The target is holo-[acyl-carrier-protein] synthase.

Target sequence: MATLGIGTTIVECVRIANMIDRHGEQFLLRVYTGSEIDRCVESAQASQMFASRWAAKEATLKAMNCYRQQIMWTDIEVVVDRATGPSISLYGRAQQWAEMHGIETLHVSLAACRTHATAYVVATDED

Starting minibinder: MSKKEKLSKEEKELLKFLSKLLYMPEKVLLRIFEKIKFSIKDLIKILKEKYPDYKKFYKMGKNPEDNEEAQELAIAILEEFQKYYEKNQ

Backbone model:
């Protein structure tokens, strides 16, 4: 197993909350998939959940070294399974980039509290 | 070099806990420590200094995201990973 890239991001939850308050649905639809929005709005900690997913999407772009490839943020989807934890699903141009560069697996860790969210993403060439 | 067999019992216990807390396989975590030039021993020193009761979470349930204190610890650990990553780019 080889590590092809690492990305990390810390974001203040209040920053994400302010973007949502200021721009509303336009911000949400530009950044998050429908499934992500549905999951986050049902939570009492919605701001933290949006922030952790935002951090994960940015960390993924860093880990894949594709920040300048004009990847749509909705092409990076954060999926959380209660049994196995968080994972990243890629679509469109993000998926094509990963395939081109031999990225087989994206390992992701998410954490959030009331003030901050952080994500750590590792791209590897095998499971 | 057997990375896992060079770890003390305390280091092995923390690695197992990190895997549960962060939802990352132990082998991935070991590669992260190596890649960013951080050590489990150094992390133990930081945790003992800043979060001395961290071992109480060794018995937490299956879903660390449901435990607010565990999430605060996870953030702190990931921030340490980020600091070392940035130093060693």
């Amino acid at each position: 197993m080889a590590t092809l890239g690492i990305g990390t991001t810390i974001v203040e939850c209040v920053r994400i909350a302010n973007m949502i308050d200021r721009h509303g649905e336009q911000f949400l639809l530009r950044v998050y998939t429908g499934s992500e929005i549905d999951r986050c709005v049902e939570s009492a900690q919605a701001s933290q959940m949006f922030a952790s997913r935002w951090a994960a999407k940015e960390a993924t772009l860093k880990a894949m070294n594709c920040y300048r490839q004009q990847i749509m943020w909705t092409d990076i989807e954060v999926v959380v399974d209660r049994a196995t934890g968080p994972s990243i699903s890629l679509y469109g141009r993000a998926q094509q980039w990963a395939e081109m560069h031999g990225i087989e697996t994206l390992h992701v860790s998410l954490a959030a509290c009331r003030t901050h969210a952080t994500a750590y993403v590792v791209a590897t060439d095998e499971d | 070099m057997s990375k896992k067999e060079k770890l003390s019992k305390e280091e092995k216990e923390l690695l197992k806990f990190l895997s549960k807390l962060l939802y990352m396989p132990e082998k991935v975590l070991l590669r992260i420590f190596e890649k960013i030039k951080f050590s489990i021993k150094d992390l133990i020193k930081i945790l003992k200094e800043k979060y001395p009761d961290y071992k109480k979470f060794y018995k937490m349930g299956k879903n660390p995201e449901d435990n607010e204190e565990a999430q605060e610890l996870a953030i702190a650990i990931l921030e340490e990973f980020q600091k070392y990553y940035e130093k060693n780019q």

All structures and outcomes here are computed predictions, and none comes from a binding measurement.

## Positions 22 and 85

What does L22K/Y85L do to the starting binder? It brings a large predicted loss. Lys22, in helix 1, keeps the backbone hydrogen bond to target Ser109 and adds contact with target Tyr120. In helix 6, Leu85 meets target Thr8 but lacks the hydroxyl with which tyrosine bonds to the backbone of target Ile6. Either substitution could be responsible.

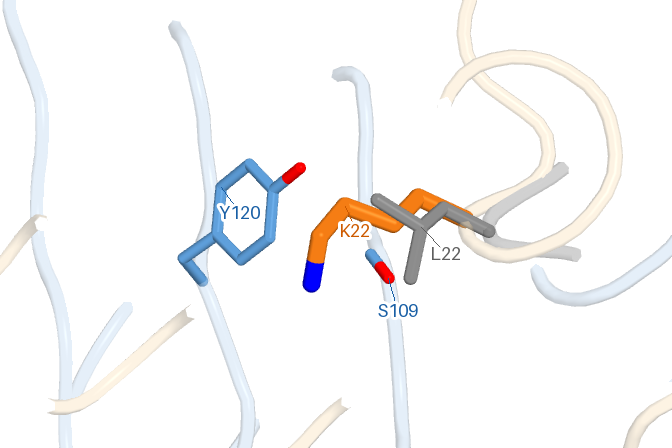
L22K beside target Ser109 and Tyr120, with the old side chain gray, the new one orange and target residues blue. These views use one predicted model apiece and draw its polar contacts as dashes; only those that persist from model to model count as bonds in the text.

## Positions 27 and 28

How does helix 2 take K27L/V28N? Predicted affinity is much lower. Both positions leave target Met1, and although Asn28 hydrogen-bonds to target His107, binder Met24 loses target Val108, Ser109 and Tyr120. A polar residue at 28 may unsettle the neighboring hydrophobic packing.

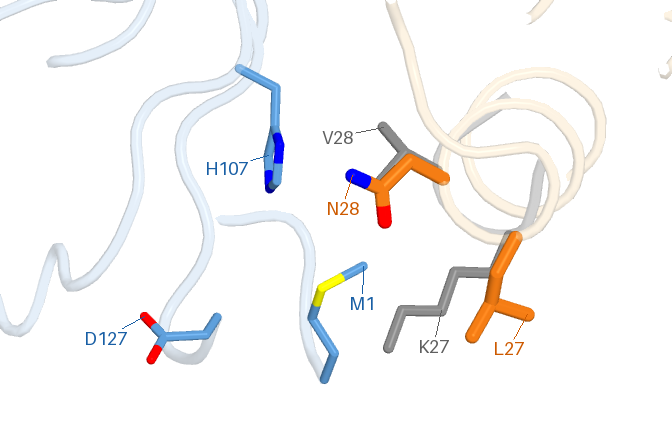
K27L/V28N with target Met1, His107 and Asp127.

## Positions 28 and 65

What about the bulkier pair V28R/E65W? This mutant is predicted to diminish binding sharply. Arg28 hydrogen-bonds to target His107, and binder Met24 again loses contacts, echoing the asparagine mutant. In helix 5, Trp65 trades a salt bridge with target Arg82 for packing against target Val80, Pro86 and Leu110, so the cause may lie at either site.

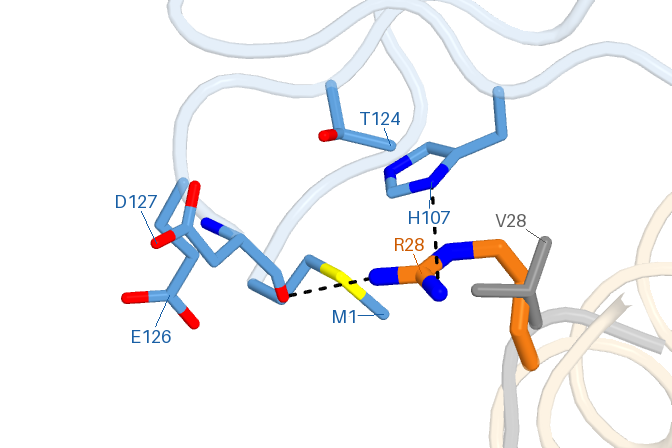
V28R among target Met1, His107, Thr124 and Glu126.

## Positions 36, 65, 66 and 78

Where does I36L/E65P/D66S/L78A lead? To a large predicted loss. Position 36 hardly engages the target to begin with, but Pro65 and Ser66 remove the charges that pair with target Arg82. Ala78, in helix 6, still meets target Thr118 and Tyr120 while falling short of Ser109.

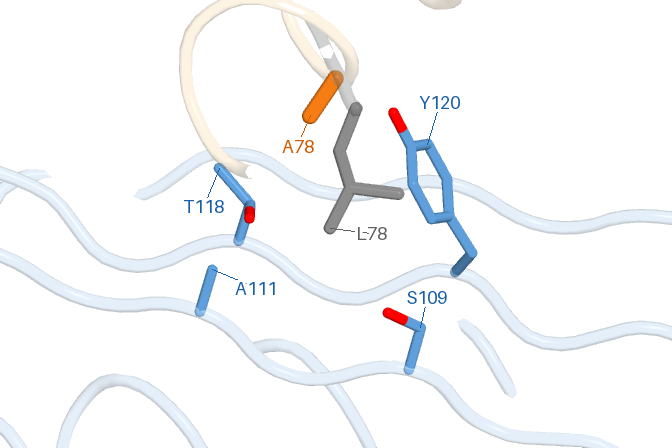
L78A facing target Ser109, Thr118 and Tyr120.

## Positions 63 and 64

What happens with N63A/P64E in helix 5? Predicted affinity is higher, and this mutant replaces the start as the working design. Ala63 gives up hydrogen bonding to target Arg82, but Glu64 forms a salt bridge with that arginine, while binder Glu65 switches to target Arg39 and Arg53. The added carboxylate plausibly lets the helix engage more of the target's positive charge.

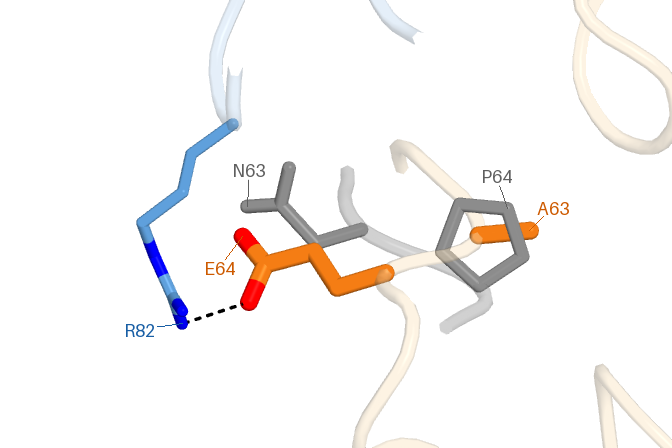
N63A/P64E near target Arg82.

## Positions 74 and 81

How does helix 6 respond to A74G/F81W? With a predicted loss. Gly74 only grazes target Ala111, as alanine does, and Trp81 takes over phenylalanine's contact with target Tyr120. The contacts do not explain the result, though glycine generally makes a helix less stable.

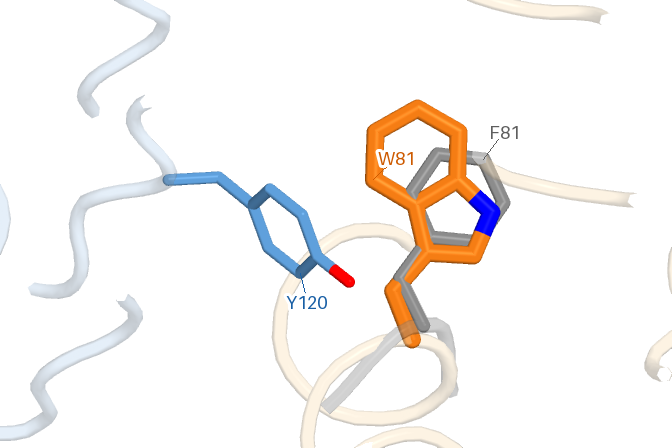
F81W next to target Tyr120.

## Positions 23 and 79

What follows from introducing lysines with Y23K/E79K? Predicted affinity is far lower. The binder's loop residue Tyr23 lies across target Thr84, Gly85 and Pro86, whereas Lys23 retains only the proline. Lys79 exchanges a hydrogen bond to target His116 for contact with target Ile10. Binder Glu65 also loses its salt bridges, which may add to the cost.

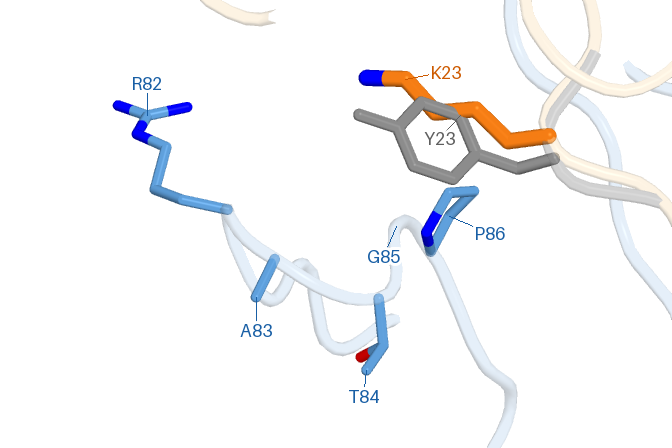
Y23K alongside target Thr84, Gly85 and Pro86.

## Positions 28, 62, 78 and 79

And the nonpolar substitutions V28I/K62P/L78F/E79M? They are predicted to boost binding, and all enter the working design. Phe78 keeps leucine's contacts with target Ser109 and Thr118 and also reaches Leu110 and Tyr120. Met79 replaces a hydrogen bond to target His116 with packing against that residue and Ile10. Ile28 holds target His107 and Val122 but leaves Met1, and Pro62 drops a hydrogen bond to the backbone of target Ala83. Fuller coverage of the target's strands may outweigh the lost bonds.

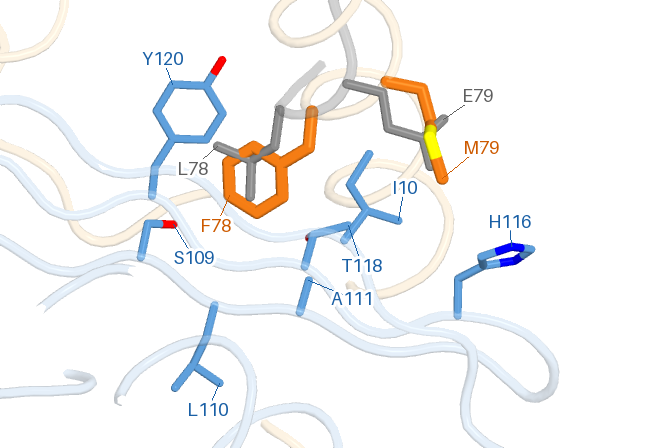
L78F/E79M with target Ile10, Ser109, Leu110, His116, Thr118 and Tyr120.

## Positions 31, 74, 75 and 78

Which way does R31Q/A74K/I75F/F78E go? It gives a large predicted loss. Gln31 and Lys74 add hydrogen bonds to target Thr3 and Leu110 respectively, and Phe75 extends to target His116 and Ala117. Glu78 bonds to target Ser109 but abandons Leu110 and Tyr120, while binder Leu22 loses its backbone bond to that serine. Partly burying a charge at 78 may cost more than the new contacts repay.

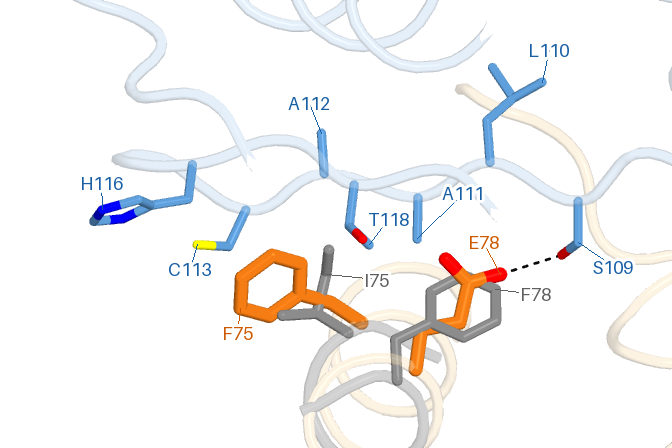
I75F/F78E over target Ser109, Ala111, Cys113 and Thr118.

## Positions 28 and 65 again

What is the effect of I28V/E65L? Predicted affinity is much lower. Val28 keeps target His107 and Val122 and regains Met1, which looks like a mild change. Leu65 cannot form salt bridges with target Arg39 and Arg53, and binder Glu64 and Asp66 lose theirs with target Arg82. Lost charge pairing seems the likelier cause.

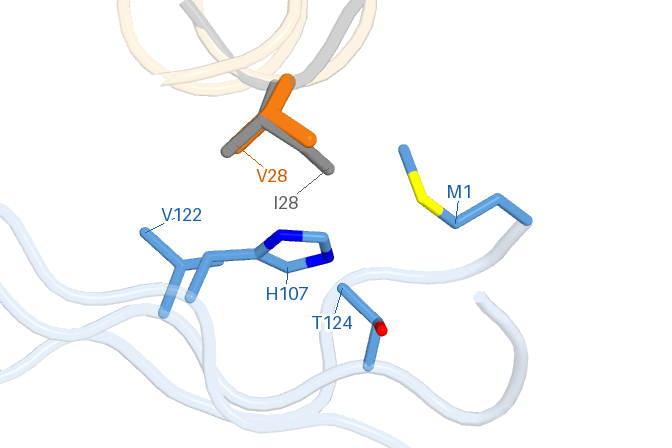
I28V beside target Met1, His107 and Val122.

## Positions 22 and 78

What if leucine and phenylalanine trade places, as in L22F/F78L? The swap is predicted to diminish binding greatly. Phe22 preserves the backbone bond to target Ser109 and also rests against it, but Leu78 loses target Ser109 and Leu110. The salt bridge from binder Glu64 disappears too. A ring at 22 apparently cannot stand in for one at 78.

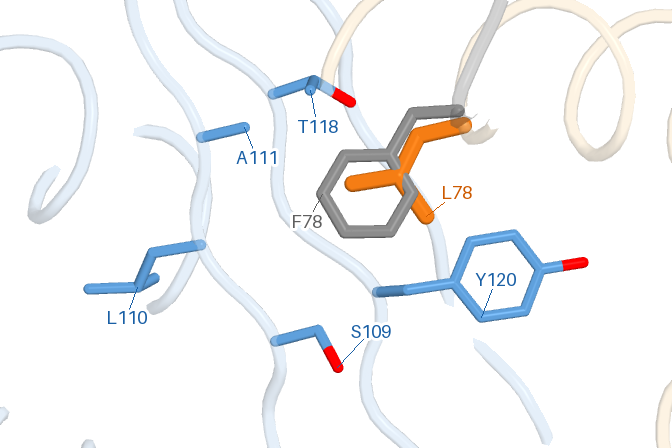
F78L opposite target Ser109, Leu110, Thr118 and Tyr120.

## Positions 24, 25, 72 and 75

How does M24Q/P25R/E72G/I75K fare? The predicted loss is large. In the loop, Gln24 replaces methionine's packing along target His107, Val108 and Ser109 with a hydrogen bond to the serine, and Arg25 bonds to the backbone of target Asp127. In helix 6, Gly72 loses target Cys113 and Lys75 loses target Ala111. These polar bonds seem a poor exchange for the packing.

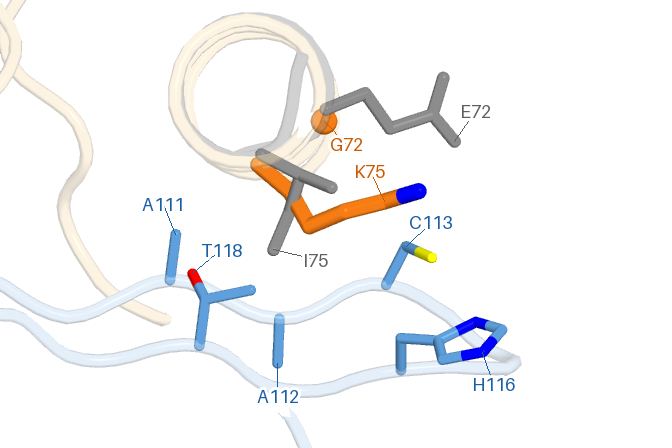
E72G/I75K near target Ala111, Ala112, Cys113 and Thr118.

## Positions 24 and 79

What comes of replacing methionines with M24W/M79N? Predicted affinity ends up far lower. Trp24 reaches further, to target Tyr120 and Val122, but binder Val122 partner Ile28 and Tyr120 partner Ile32 lose those contacts, suggesting that the large ring crowds its neighbors. The shorter, polar Asn79 leaves target His116 and scarcely reaches Ile10.

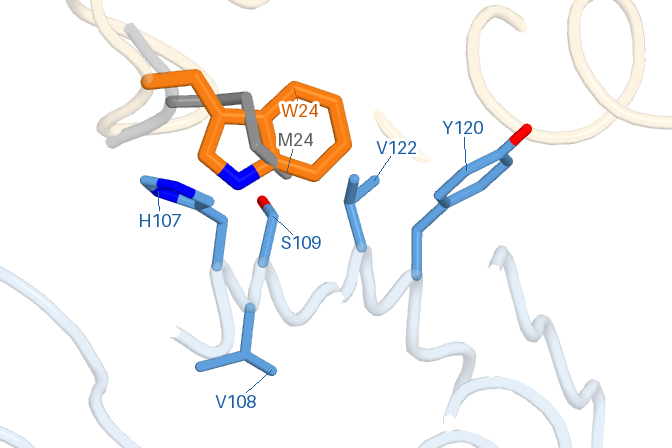
M24W with target His107, Val108, Ser109, Tyr120 and Val122.

## Positions 64 and 72

What does removing negative charge through E64M/E72N do? Predicted affinity is essentially unchanged, and the working design stays as it is. Met64 loses the salt bridge to target Arg82 but still lies against it and adds target Val80. Asn72 draws back from target Cys113. Packing may compensate at 64, or that salt bridge may matter little.

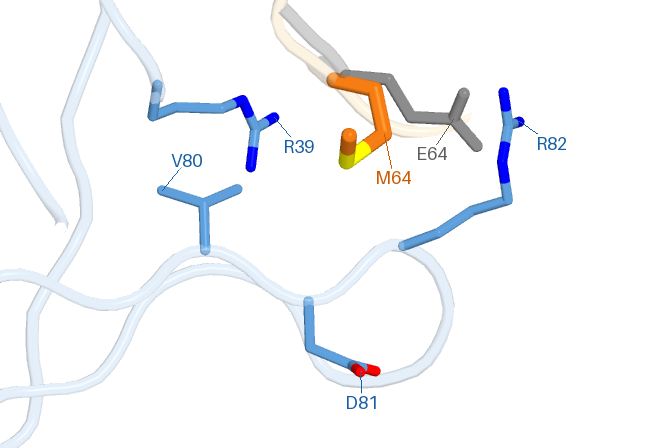
E64M near target Val80 and Arg82.

## Positions 32 and 78

What should we expect from I32V/F78H? A predicted gain, which makes this mutant the working design. Val32, in helix 2, keeps target Tyr120 and Val122. His78 retains phenylalanine's contacts and adds hydrogen bonds to target Ser109 and Thr118, so a compact polar ring plausibly suits these hydroxyl-bearing residues. Binder Met24 also gains target Tyr120 and Val122, perhaps using room left by the smaller valine. The gain comes even though binder Glu64 and Asp66 lose their salt bridges to target Arg82.

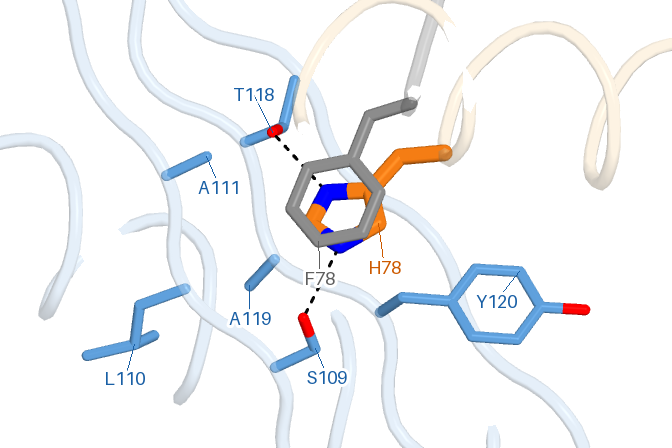
F78H facing target Ser109, Leu110, Thr118 and Tyr120.

## Positions 22 and 81

How does L22S/F81M compare? It is predicted to diminish binding steeply. Met81 maintains contact with target Tyr120, but Ser22 loses the backbone hydrogen bond to target Ser109, and binder His78 slips from target Leu110. Although the bond at 22 uses the main chain, the side chain may help hold it in position.

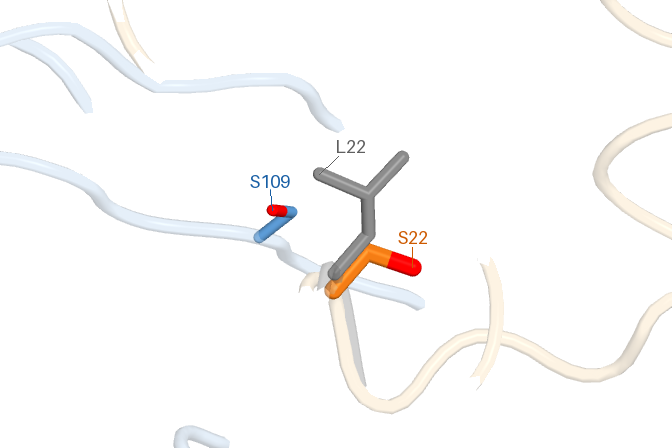
L22S beside target Ser109.

## Positions 23 and 78

What about Y23S/H78Y, which removes one tyrosine and adds another? Predicted affinity is much lower. Ser23 keeps target Pro86 but loses Thr84 and Gly85. Tyr78 still touches target Thr118 and Tyr120, yet lacks histidine's hydrogen bonds and its packing against target Ser109 and Leu110. The longer side chain probably puts its polar group out of register.

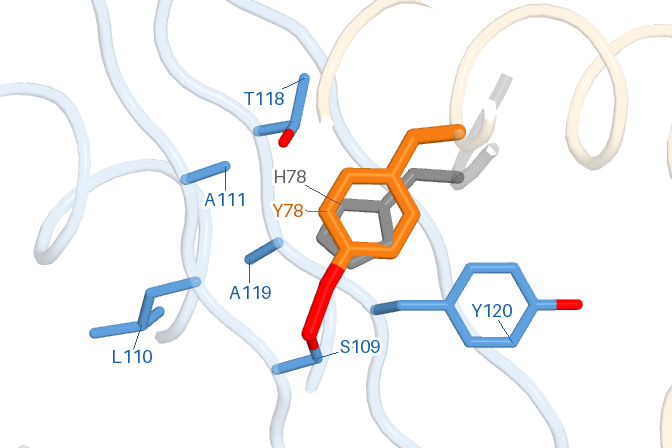
H78Y with target Ser109, Leu110, Thr118 and Tyr120.

## Positions 81 and 85

What does F81N/Y85M bring to helix 6? A predicted loss. Asn81 stays against target Tyr120, and Met85 keeps target Ile6 while adding Thr8, so the local contacts explain little. The cost may lie in the smaller nonpolar surface at 81, or further away, where binder Met24 loses target Tyr120 and binder Glu68 loses its bond to the backbone of target Arg114.

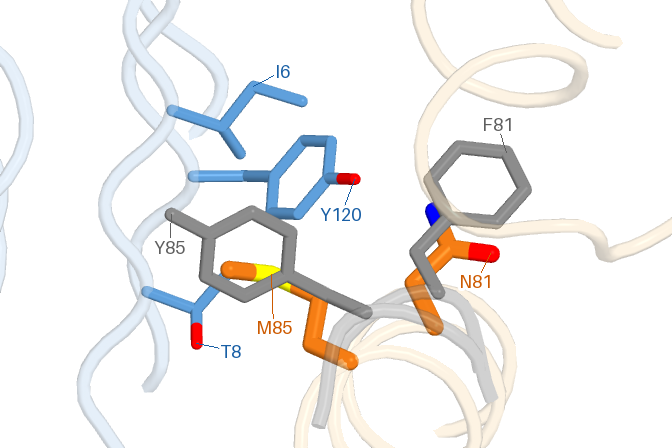
F81N/Y85M alongside target Ile6, Thr8 and Tyr120.

## Positions 22, 23, 36 and 72

Where does L22V/Y23G/I36A/E72R take the design? To far lower predicted affinity. Val22 keeps the backbone bond to target Ser109, Arg72 keeps target Cys113, and Ala36 gives up only marginal contacts. Gly23, however, loses all of tyrosine's packing against target Thr84, Gly85 and Pro86 and may loosen the binder's loop, making it the main suspect.

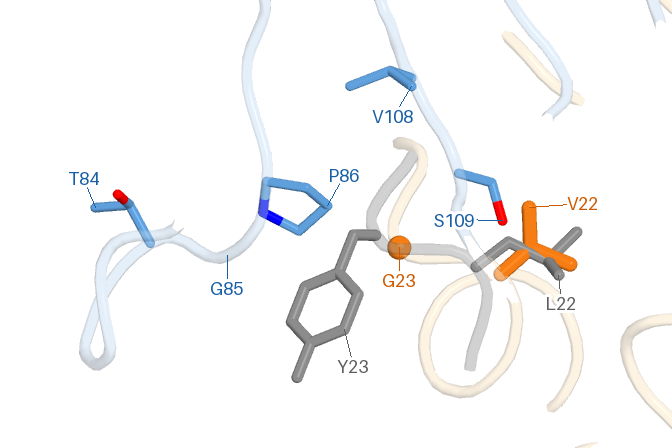
L22V/Y23G near target Thr84, Gly85, Pro86, Val108 and Ser109.

## What the target wants

The best design is the one reached with I32V/F78H. Relative to the start it carries V28I/I32V/K62P/N63A/P64E/L78H/E79M, its predicted affinity is much higher, and its interface is modelled with confidence.

Final sequence: MSKKEKLSKEEKELLKFLSKLLYMPEKILLRVFEKIKFSIKDLIKILKEKYPDYKKFYKMGPAEEDNEEAQELAIAIHMEFQKYYEKNQ

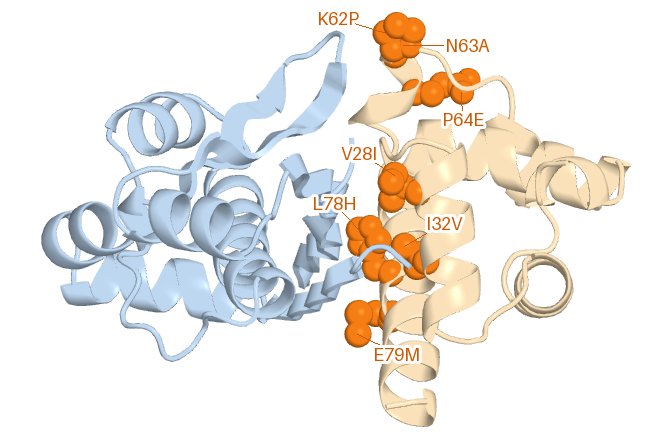
The final complex, with the target pale blue, the binder pale orange and side chains that differ from the start as orange spheres.

Because every mutant combines substitutions, preferences at single positions are inferences. The predictions favor a binder that covers the target's strands with closely fitting side chains. At 78 they favor a compact ring, especially histidine, which both packs and hydrogen-bonds at target Ser109 and Thr118. Binder Met24, Ile28 and Val32 supply moderately sized hydrophobic groups for the patch around target His107, Tyr120 and Val122, while binder Ile75 and Met79 cover target Ala111 and Ile10 respectively.

The predictions also favor keeping binder Tyr23 against target Thr84 to Pro86, binder Leu22 with its backbone bond to target Ser109, and the binder's aromatic Phe81 and Tyr85 against target Tyr120 and Ile6. Glutamate at 65 appears worth retaining, although helix 5 makes no steady target contact in the final model.

They disfavor mutants that remove the ring at 23, put polar residues at 24 or 28, crowd 24 with tryptophan, or place alanine, glutamate or tyrosine at 78. An added hydrogen bond looks most useful on this target when the packing around it is preserved.